The target was the Type I restriction enzyme R protein N-terminal domain-containing protein, from bacteria.

Target sequence: MKRKYLRFTKNAANITVAKIENIINTAIVRLFEKQKNIFSFTEMTGQTEWNLAHHLAFELKEFFPCLDCDLDVTKHNFNNKRPDIIFHTRGRVINDFLVIEMKYNGSNSATQSDIIKIQESWFNPILNYKFGAVVNLNTNKTFVVHTFKNPNWEENNKFHYH

Starting minibinder sequence: MDFELFDPDFAGTIGLYLTLEGAEKIVEKLLKNPNFREASYTESKDRITYVFADKETGEEVARILLDKKSKEAILLLNDKYADEVKLD

Predicted starting complex, target first:
């Protein structure tokens, strides 16, 4: 596995919101380029949003090789069919870095509500995620990305990689 | 210019698929806007990428990706500039 094109392994703590936004945009573009028929199967089964989140997470992982990527389905017990995509470090080191909420054919008002939800949950001091994003992917492959930083985030050595 | 003067806390993007003709029209429109500059042009075997920036702030306005093989294009528009670019 070649890592020459990975840009963020050493300097994850210094990444800007604009760089995260660009990474998400690039991952979405790669998803749509690689999988031109991504919608064909799941529209009949009602699984399109889950399937998109999975494949977006797969593309995003290429940009964060030193972080673990999980699909957090904790909200599924509250009738939520959409997993959050999280980048963190499993085990004894906590690097709560990026959480993404993705919608399929969502509205602009739902996007703003999701920003607030992330700020109230994943950005609380216990979880202390550094970045959040809300992504809306549409059937016609138009998309909207909003990326934002935790305003109360404090650096604390969470990105030490050994 | 100082990187700390930009507001790094929020970013927004609108992504659109375009025909090559549509992308060329957007590139022409961006080139004619006196507030914008072509910050980079990159060409590889399979892709052409334009990046446009705000002349005063240096903030990225738009990025256009043209795929030479599929003859499709993608516009990544910074949503701060959506009203000025006017995608009609």
């Amino acid at each position: 596995m070649k890592r020459k094109y990975l840009r963020f392994t050493k300097n994850a703590a210094n990444i800007t919101v604009a760089k995260i936004e660009n990474i998400i945009n690039t991952a979405i573009v790669r998803l749509f380029e690689k999988q031109k028929n991504i919608f064909s199967f799941t529209e009949m089964t009602g699984q399109t949003e889950w399937n998109l989140a999975h494949h977006l997470a797969f593309e995003l992982k290429e940009f964060f090789p030193c972080l673990d990527c999980d699909l957090d389905v904790t909200k599924h017990n509250f009738n939520n069919k959409r997993p959050d995509i999280i980048f963190h470090t499993r085990g004894r080191v906590i690097n709560d870095f990026l959480v993404i909420e993705m919608k399929y054919n969502g509205s602009n008002s739902a996007t703003q509500s999701d920003i607030i939800k992330i700020q109230e949950s994943w950005f609380n001091p216990i979880l202390n995620y550094k970045f959040g994003a809300v992504v809306n992917l549409n059937t016609n492959k138009t998309f909207v990305v909003h990326t934002f930083k935790n305003p109360n985030w404090e650096e604390n050595n969470k990105f030490h990689y050994h | 210019m100082d990187f700390e003067l930009f507001d790094p806390d929020f970013a927004g993007t609108i992504g659109l698929y375009l025909t090559l003709e549509g992308a060329e029209k957007i590139v022409e429109k961006l080139l004619k806007n006196p507030n914008f500059r072509e910050a980079s042009y990159t060409e590889s075997k399979d892709r052409i990428t334009y990046v446009f920036a705000d002349k005063e702030t240096g903030e990225e306005v738009a990025r256009i990706l043209l795929d030479k093989k599929s003859k499709e294009a993608i516009l990544l528009l910074n949503d701060k500039y959506a009203d000025e670019v006017k995608l009609d």

All structures and changes in binding were computed predictions, and none was confirmed by measurement.

## Design 1

Ala11Pro + Asp79Ala altered the binder's first strand and a loop. Ala11 had rested against target Glu21 and hydrogen-bonded to Thr147, backbone to backbone; Asp79 had grazed target His146. The pair was predicted to be highly detrimental to binding, so the starting design remained the template.

The pose shifted: Pro11 touched target Val17, Ala79 made no lasting contact, and the backbone bonds to Thr147 and Lys149 disappeared. Proline lacks an amide hydrogen, which probably disrupted pairing with the target's strand.

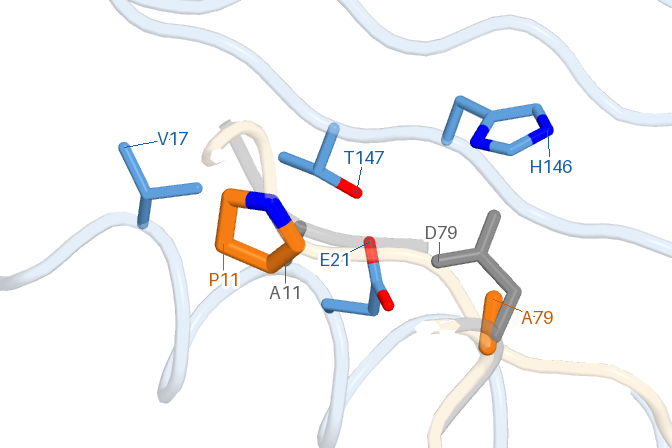
Ala11Pro + Asp79Ala near target Val17, Glu21, His146 and Thr147, with old side chains gray, new ones orange and target residues blue. Each close-up shows one of several predicted models, with close polar atoms joined by dashes; a bond that most other predictions lack is treated as absent in the text.

## Design 2

Ala11Thr + Ile74Phe revisited position 11 and changed a fifth-strand residue that had contacted target Val29. This was likely a better binder, and it became the template.

Thr11 kept the backbone bond to target Thr147, touched Val17 and hydrogen-bonded to Glu21. Phe74 reached target Val29, Phe32 and Phe143, while binder Tyr17 lost Phe32. Threonine suits strands and an aromatic ring suits this hydrophobic patch, so either substitution could have helped.

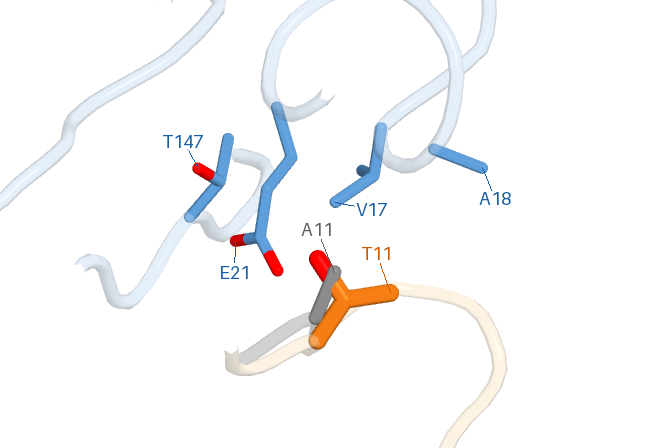
Ala11Thr with target Val17, Ala18, Glu21 and Thr147.

## Design 3

Thr11Pro + Tyr17Ile replaced the new threonine and a first-strand tyrosine lying against target Lys141. The computed verdict was much worse than the template.

Ile17 still met Lys141, but Pro11 only brushed target Glu21 and His146. Although binder Leu5 gained target Pro151, the backbone bonds to Thr147 and Lys149 vanished again, pointing to proline as the likely cause.

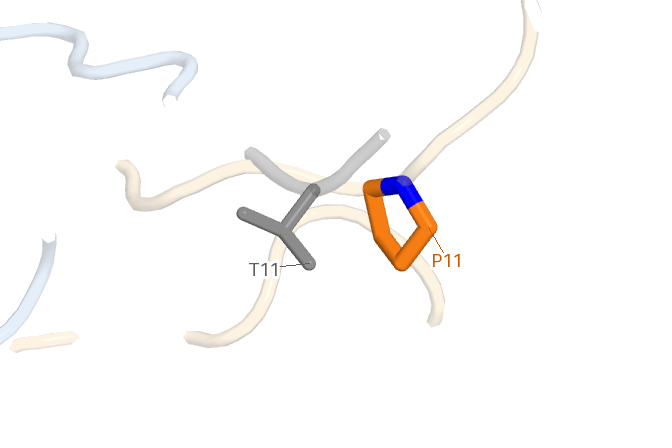
Thr11Pro, with the old binder laid onto the new pose and no target residue close enough to draw.

## Design 4

Gly15Val + Tyr17Ser changed the first strand where Gly15 had paired with the backbone of target Phe143 and Tyr17 had met Lys141. In predicted binding, the template held a large advantage.

No reliable pose emerged. Valine may have crowded the strand pairing, while serine offered little surface for Lys141.

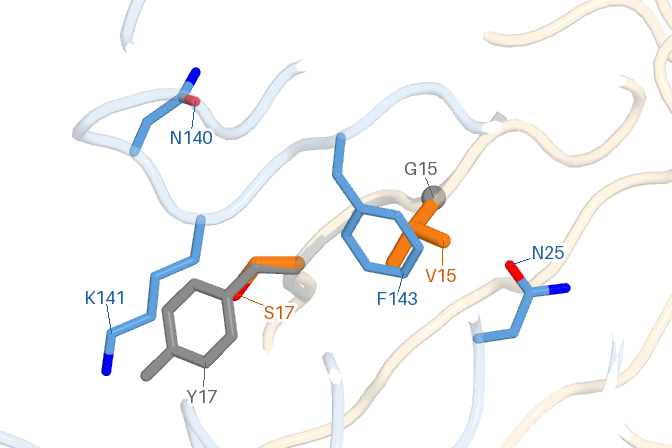
Gly15Val + Tyr17Ser laid onto the earlier pose, near target Asn25, Asn140, Lys141 and Phe143.

## Design 5

Ile14Leu + Glu72Lys replaced a first-strand residue skimming target Phe143 and a fifth-strand glutamate salt-bridged to target Lys36. Predicted affinity fell sharply.

The binder could not be placed with confidence. Charge reversal plausibly turned attraction to Lys36 into repulsion, and leucine favors strands less than isoleucine does.

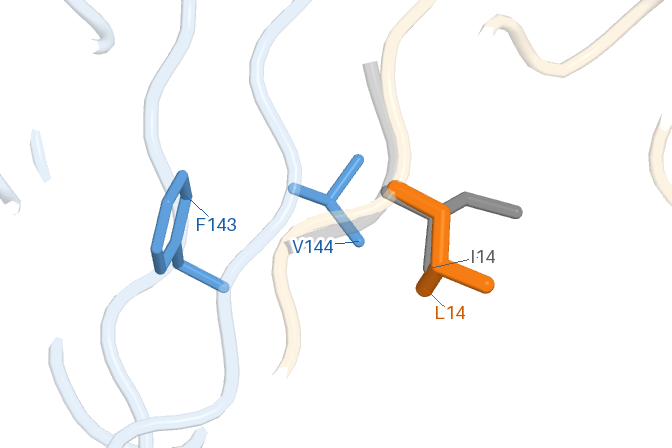
Ile14Leu laid onto the earlier pose, beside target Phe143 and Val144.

## Design 6

Gly15Trp + Tyr17Trp put tryptophans at the binder positions that had engaged target Phe143 and Lys141. Relative to the template, this was expected to harm binding severely.

The model gave no dependable complex. A large ring at position 15 probably could not fit the existing arrangement.

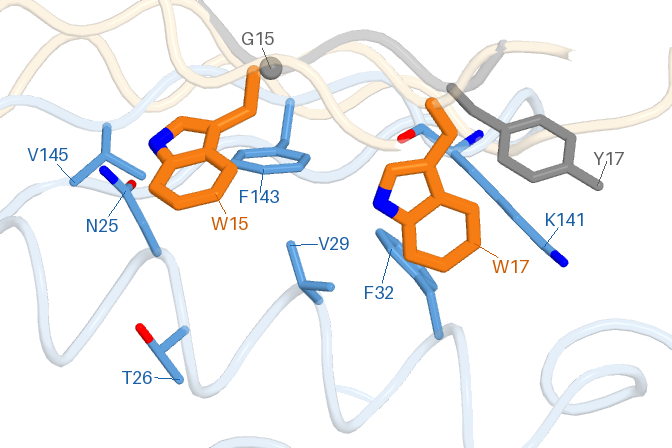
Gly15Trp + Tyr17Trp laid onto the earlier pose, near target Asn25, Val29, Phe32, Lys141 and Phe143.

## Design 7

Thr13Ile + Tyr17Leu changed the binder's Lys141 contact and a first-strand threonine that had hydrogen-bonded to target Glu21 and Asn25 and to the Val145 backbone. This was likely a far poorer binder than the template.

Its placement was uncertain. Isoleucine retains threonine's branching but lacks the hydroxyl, which the polar face of the target helix may require.

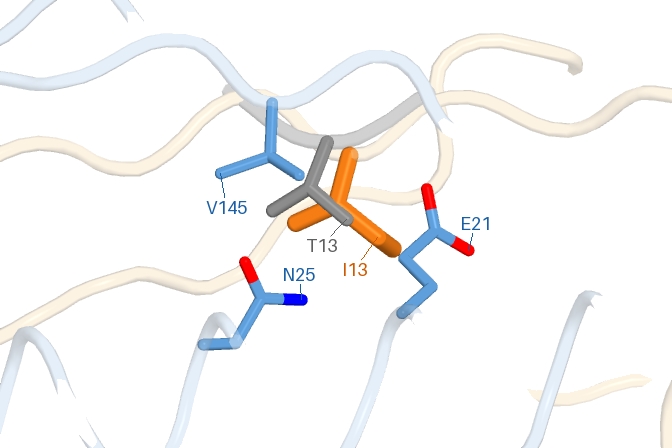
Thr13Ile with target Glu21, Asn25 and Val145.

## Design 8

Phe10Met + Thr13Asn altered the same threonine and a first-strand ring resting against target His146 and Phe148. The prediction came out much worse.

No convincing pose was found. Methionine lacks a flat aromatic face, and asparagine, though polar, may not reproduce threonine's hydrogen-bond geometry.

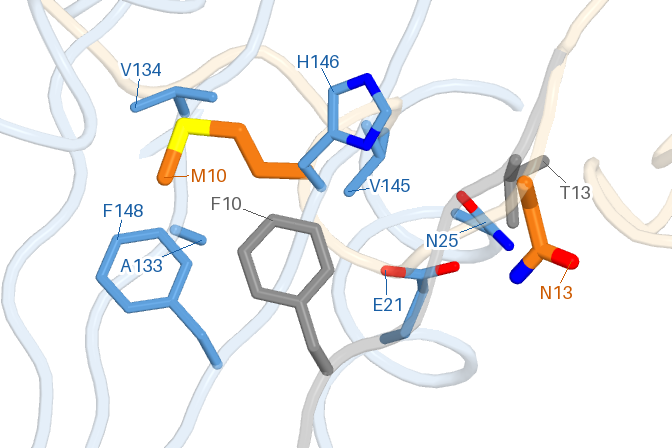
Thr13Asn + Phe10Met laid onto the earlier pose, near target Glu21, Asn25, Val145, His146 and Phe148.

## Design 9

Phe10Asn + Leu76Phe replaced that ring again, along with a fifth-strand leucine touching target Asn25 and Phe143. The modelled comparison strongly favored the template.

Asn10 retained only target Phe148. Phe76 met target Val29 and Phe143, but binder Leu65 lost Val29 and Phe74 lost Phe143. The added ring seemed to displace its neighbors, while position 10 gave up hydrophobic surface.

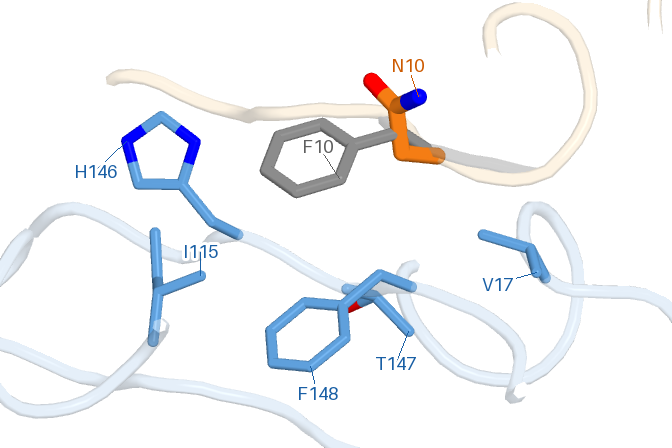
Phe10Asn with target Val17, Ile115, His146, Thr147 and Phe148.

## Design 10

Ile14Lys + Gly15Val changed adjacent binder residues, one lightly touching target Phe143 and the other bonded to its backbone. Predicted affinity stayed about level, and the template was retained.

The binder adopted a different pose, with Val15 against target Thr26 and Lys14 making no persistent contact. The tie therefore did not show that valine fitted the original interface.

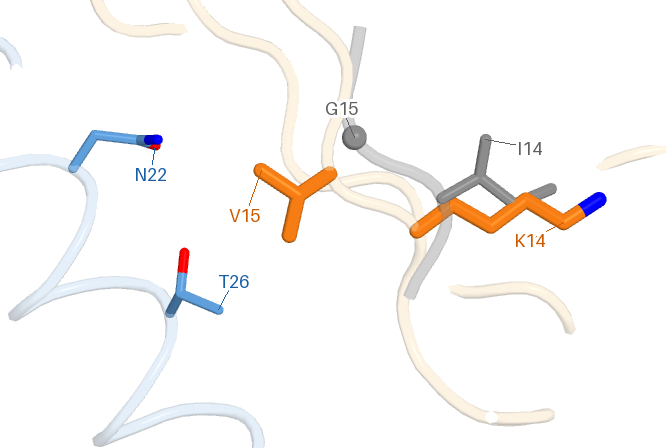
Gly15Val + Ile14Lys near target Asn22 and Thr26, with the old binder laid onto the new pose.

## Design 11

Phe10Met + Thr13Asp altered the binder's contacts with target His146 and Phe148, and with Glu21, Asn25 and Val145. The pair was predicted to be very damaging to binding.

No pose was trustworthy. Aspartate may have repelled Glu21, but neutral replacements had fared badly too, suggesting a need for threonine's shape and hydroxyl together. Met10 remained another possible cause.

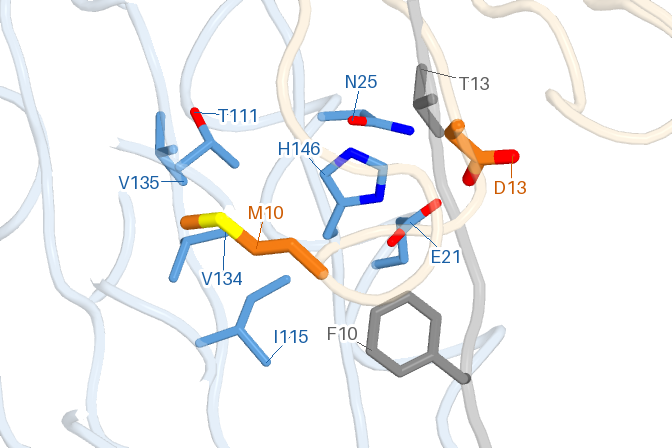
Thr13Asp + Phe10Met laid onto the earlier pose, near target Glu21, Asn25, Ile115 and His146.

## Design 12

Arg47Met + Asp79Asn neutralized a third-strand arginine salt-bridged to target Glu33 and the loop aspartate grazing His146. This was likely a poorer binder than the template.

Neither new residue held a target contact. Loss of the salt bridge was the simplest explanation, particularly as binder Asp67 also lay near the acidic Glu33.

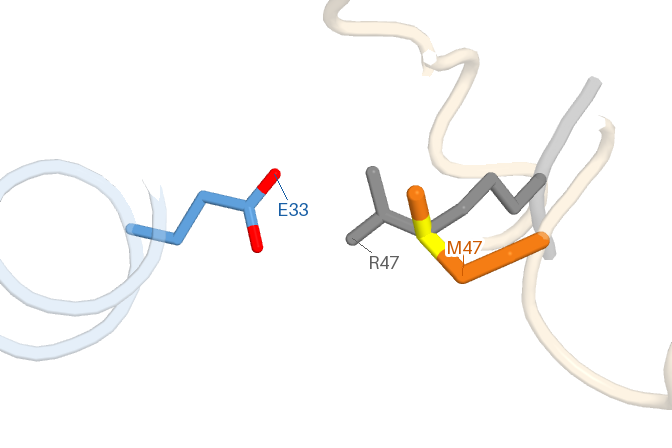
Arg47Met with target Glu33.

## Design 13

Leu16Glu + Arg47Val replaced a first-strand leucine lying against target Thr142 and the arginine paired with Glu33. The computed result was far worse.

In a different pose, Glu16 still touched Thr142, while Val47 had no stable partner. The missing salt bridge and a charge at a packing position may both have contributed.

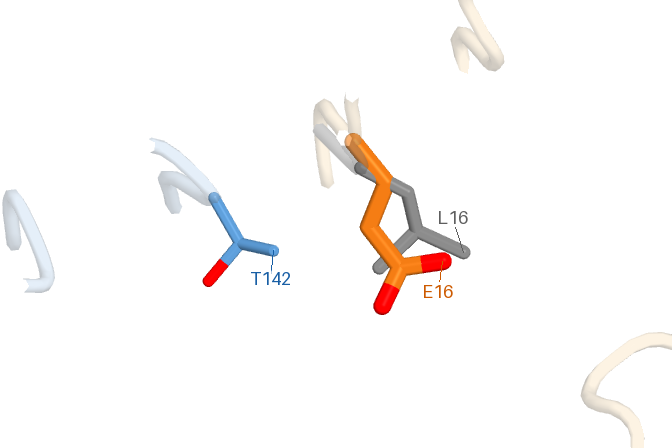
Leu16Glu with target Thr142.

## Design 14

Thr11Asp + Glu72Ala changed the threonine engaging target Val17, Glu21 and Thr147, and the glutamate paired with target Lys36. The predicted advantage lay heavily with the template.

The complex could not be modelled reliably. Aspartate suits strands poorly and may have repelled Glu21, while alanine could not form the salt bridge.

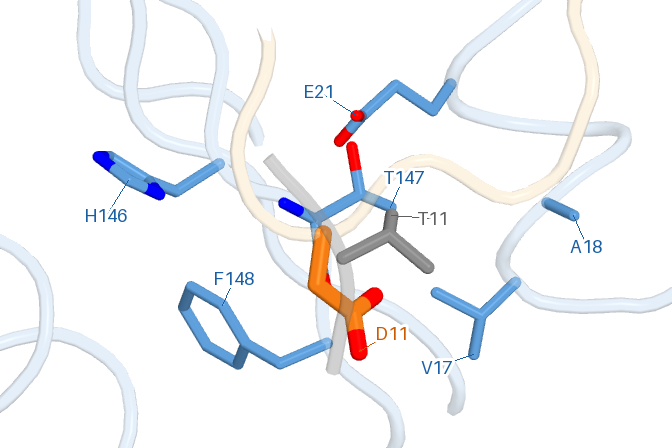
Thr11Asp laid onto the earlier pose, near target Val17, Glu21 and Thr147.

## Design 15

Phe6Glu + Ser70Glu changed two binder loop residues: Phe6 had no regular target contact, and Ser70 had just reached target Lys36. Predicted affinity rose, and this design became the template.

Glu70 settled against Lys36, while Glu6 remained unengaged. Extra negative charge near the lysine plausibly helped, although binder Glu72 now lay close to the like-charged target Glu33. A contribution from Glu6 could not be excluded.

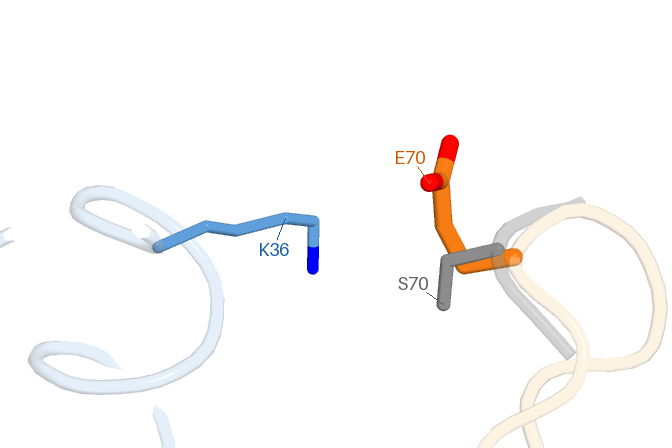
Ser70Glu with target Lys36.

## Design 16

Phe10Lys + Gly15Phe replaced the ring now touching target Ile115, His146 and Phe148, and the glycine paired with Phe143. The substitutions were expected to weaken binding greatly.

No credible pose resulted. Lysine probably suited the largely nonpolar site poorly, and once again a side chain at position 15 accompanied loss of the original arrangement.

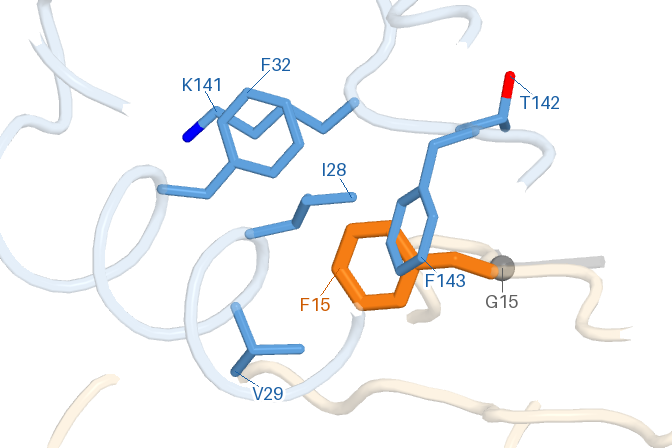
Gly15Phe laid onto the earlier pose, near target Ile28, Val29, Phe32 and Phe143.

## Design 17

Gly12Gln + Leu65Ile altered a first-strand glycine whose backbone bonded to target Glu21 and a fourth-strand leucine contacting target Val29. This was likely a much weaker binder than the template.

Gln12 kept the bond and reached target His146, but binder Phe10 lost Ile115 and His146, and Asp9 no longer rested against target Lys149. Ile65 missed Val29. Glutamine may have crowded Phe10, although that residue's contacts could also have depended on position 65.

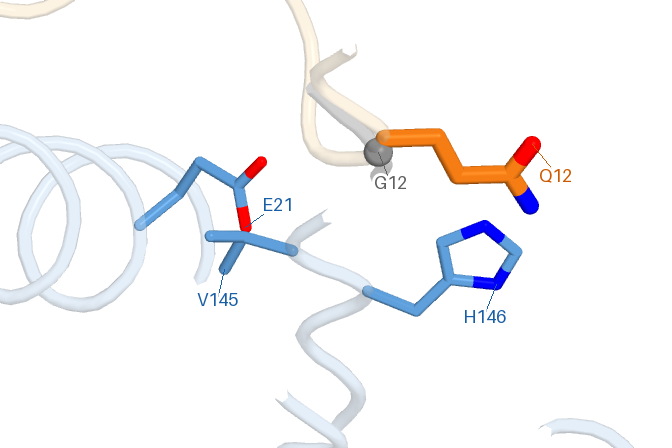
Gly12Gln with target Glu21, Val145 and His146.

## Design 18

Leu16Lys + Leu65Ile replaced the binder leucines touching target Thr142 and Val29. The prediction was worse than for the template.

Lys16 only skimmed target Lys141, Thr142 and Phe143, and Ile65 again missed Val29. Binder Phe74 lost target Phe143, and Phe10 lost Ile115 and His146. That last change recurred without Gln12, suggesting that isoleucine's different branching unsettled the wider interface.

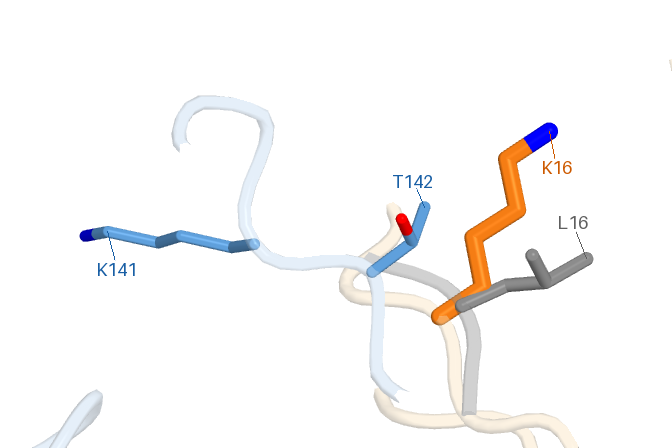
Leu16Lys with target Lys141 and Thr142.

## What the predictions favored

Design 15 was the best overall, carrying Phe6Glu + Ala11Thr + Ser70Glu + Ile74Phe. It had a confidently modelled interface and was predicted to bind far better than the starting design.

Final sequence: MDFELEDPDFTGTIGLYLTLEGAEKIVEKLLKNPNFREASYTESKDRITYVFADKETGEEVARILLDKKEKEAFLLLNDKYADEVKLD

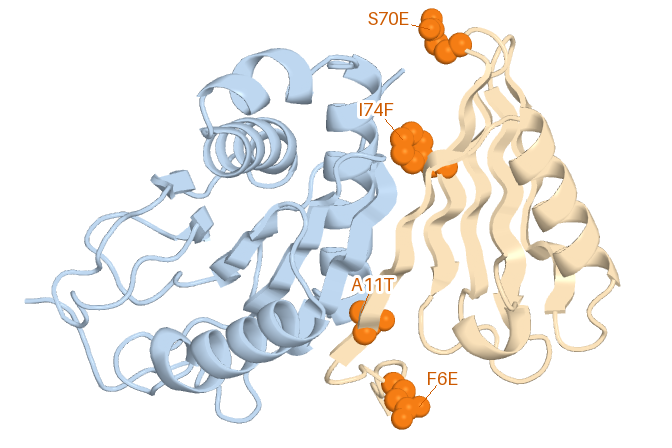
The final complex, with the target pale blue, the binder pale orange and side chains that differ from the start as orange spheres.

The predictions favored a binder strand paired with the target backbone, through Asp9, Thr11, Thr13 and Gly15 opposite target Lys149, Thr147, Val145 and Phe143. Along it, they favored threonines facing the target helix at Glu21 and Asn25, glycines at 12 and 15, an aromatic Phe10 against target Ile115, His146 and Phe148, and Leu16 and Tyr17 against target Thr142 and Lys141.

Binder Leu65, Phe74 and Leu76 covered the hydrophobic patch of target Val29, Phe32 and Phe143. Complementary charges completed the interface: binder Arg47 at target Glu33, Glu70 and Glu72 at Lys36, and Asp7 and Asp9 at Lys149.

The predictions disfavored proline or aspartate at 11, replacement of Phe10 or Thr13, bulk at the glycines, charge at 16, isoleucine at 65, another ring at 76 and broken salt bridges. Because substitutions always came in pairs, each single-position preference remained an inference.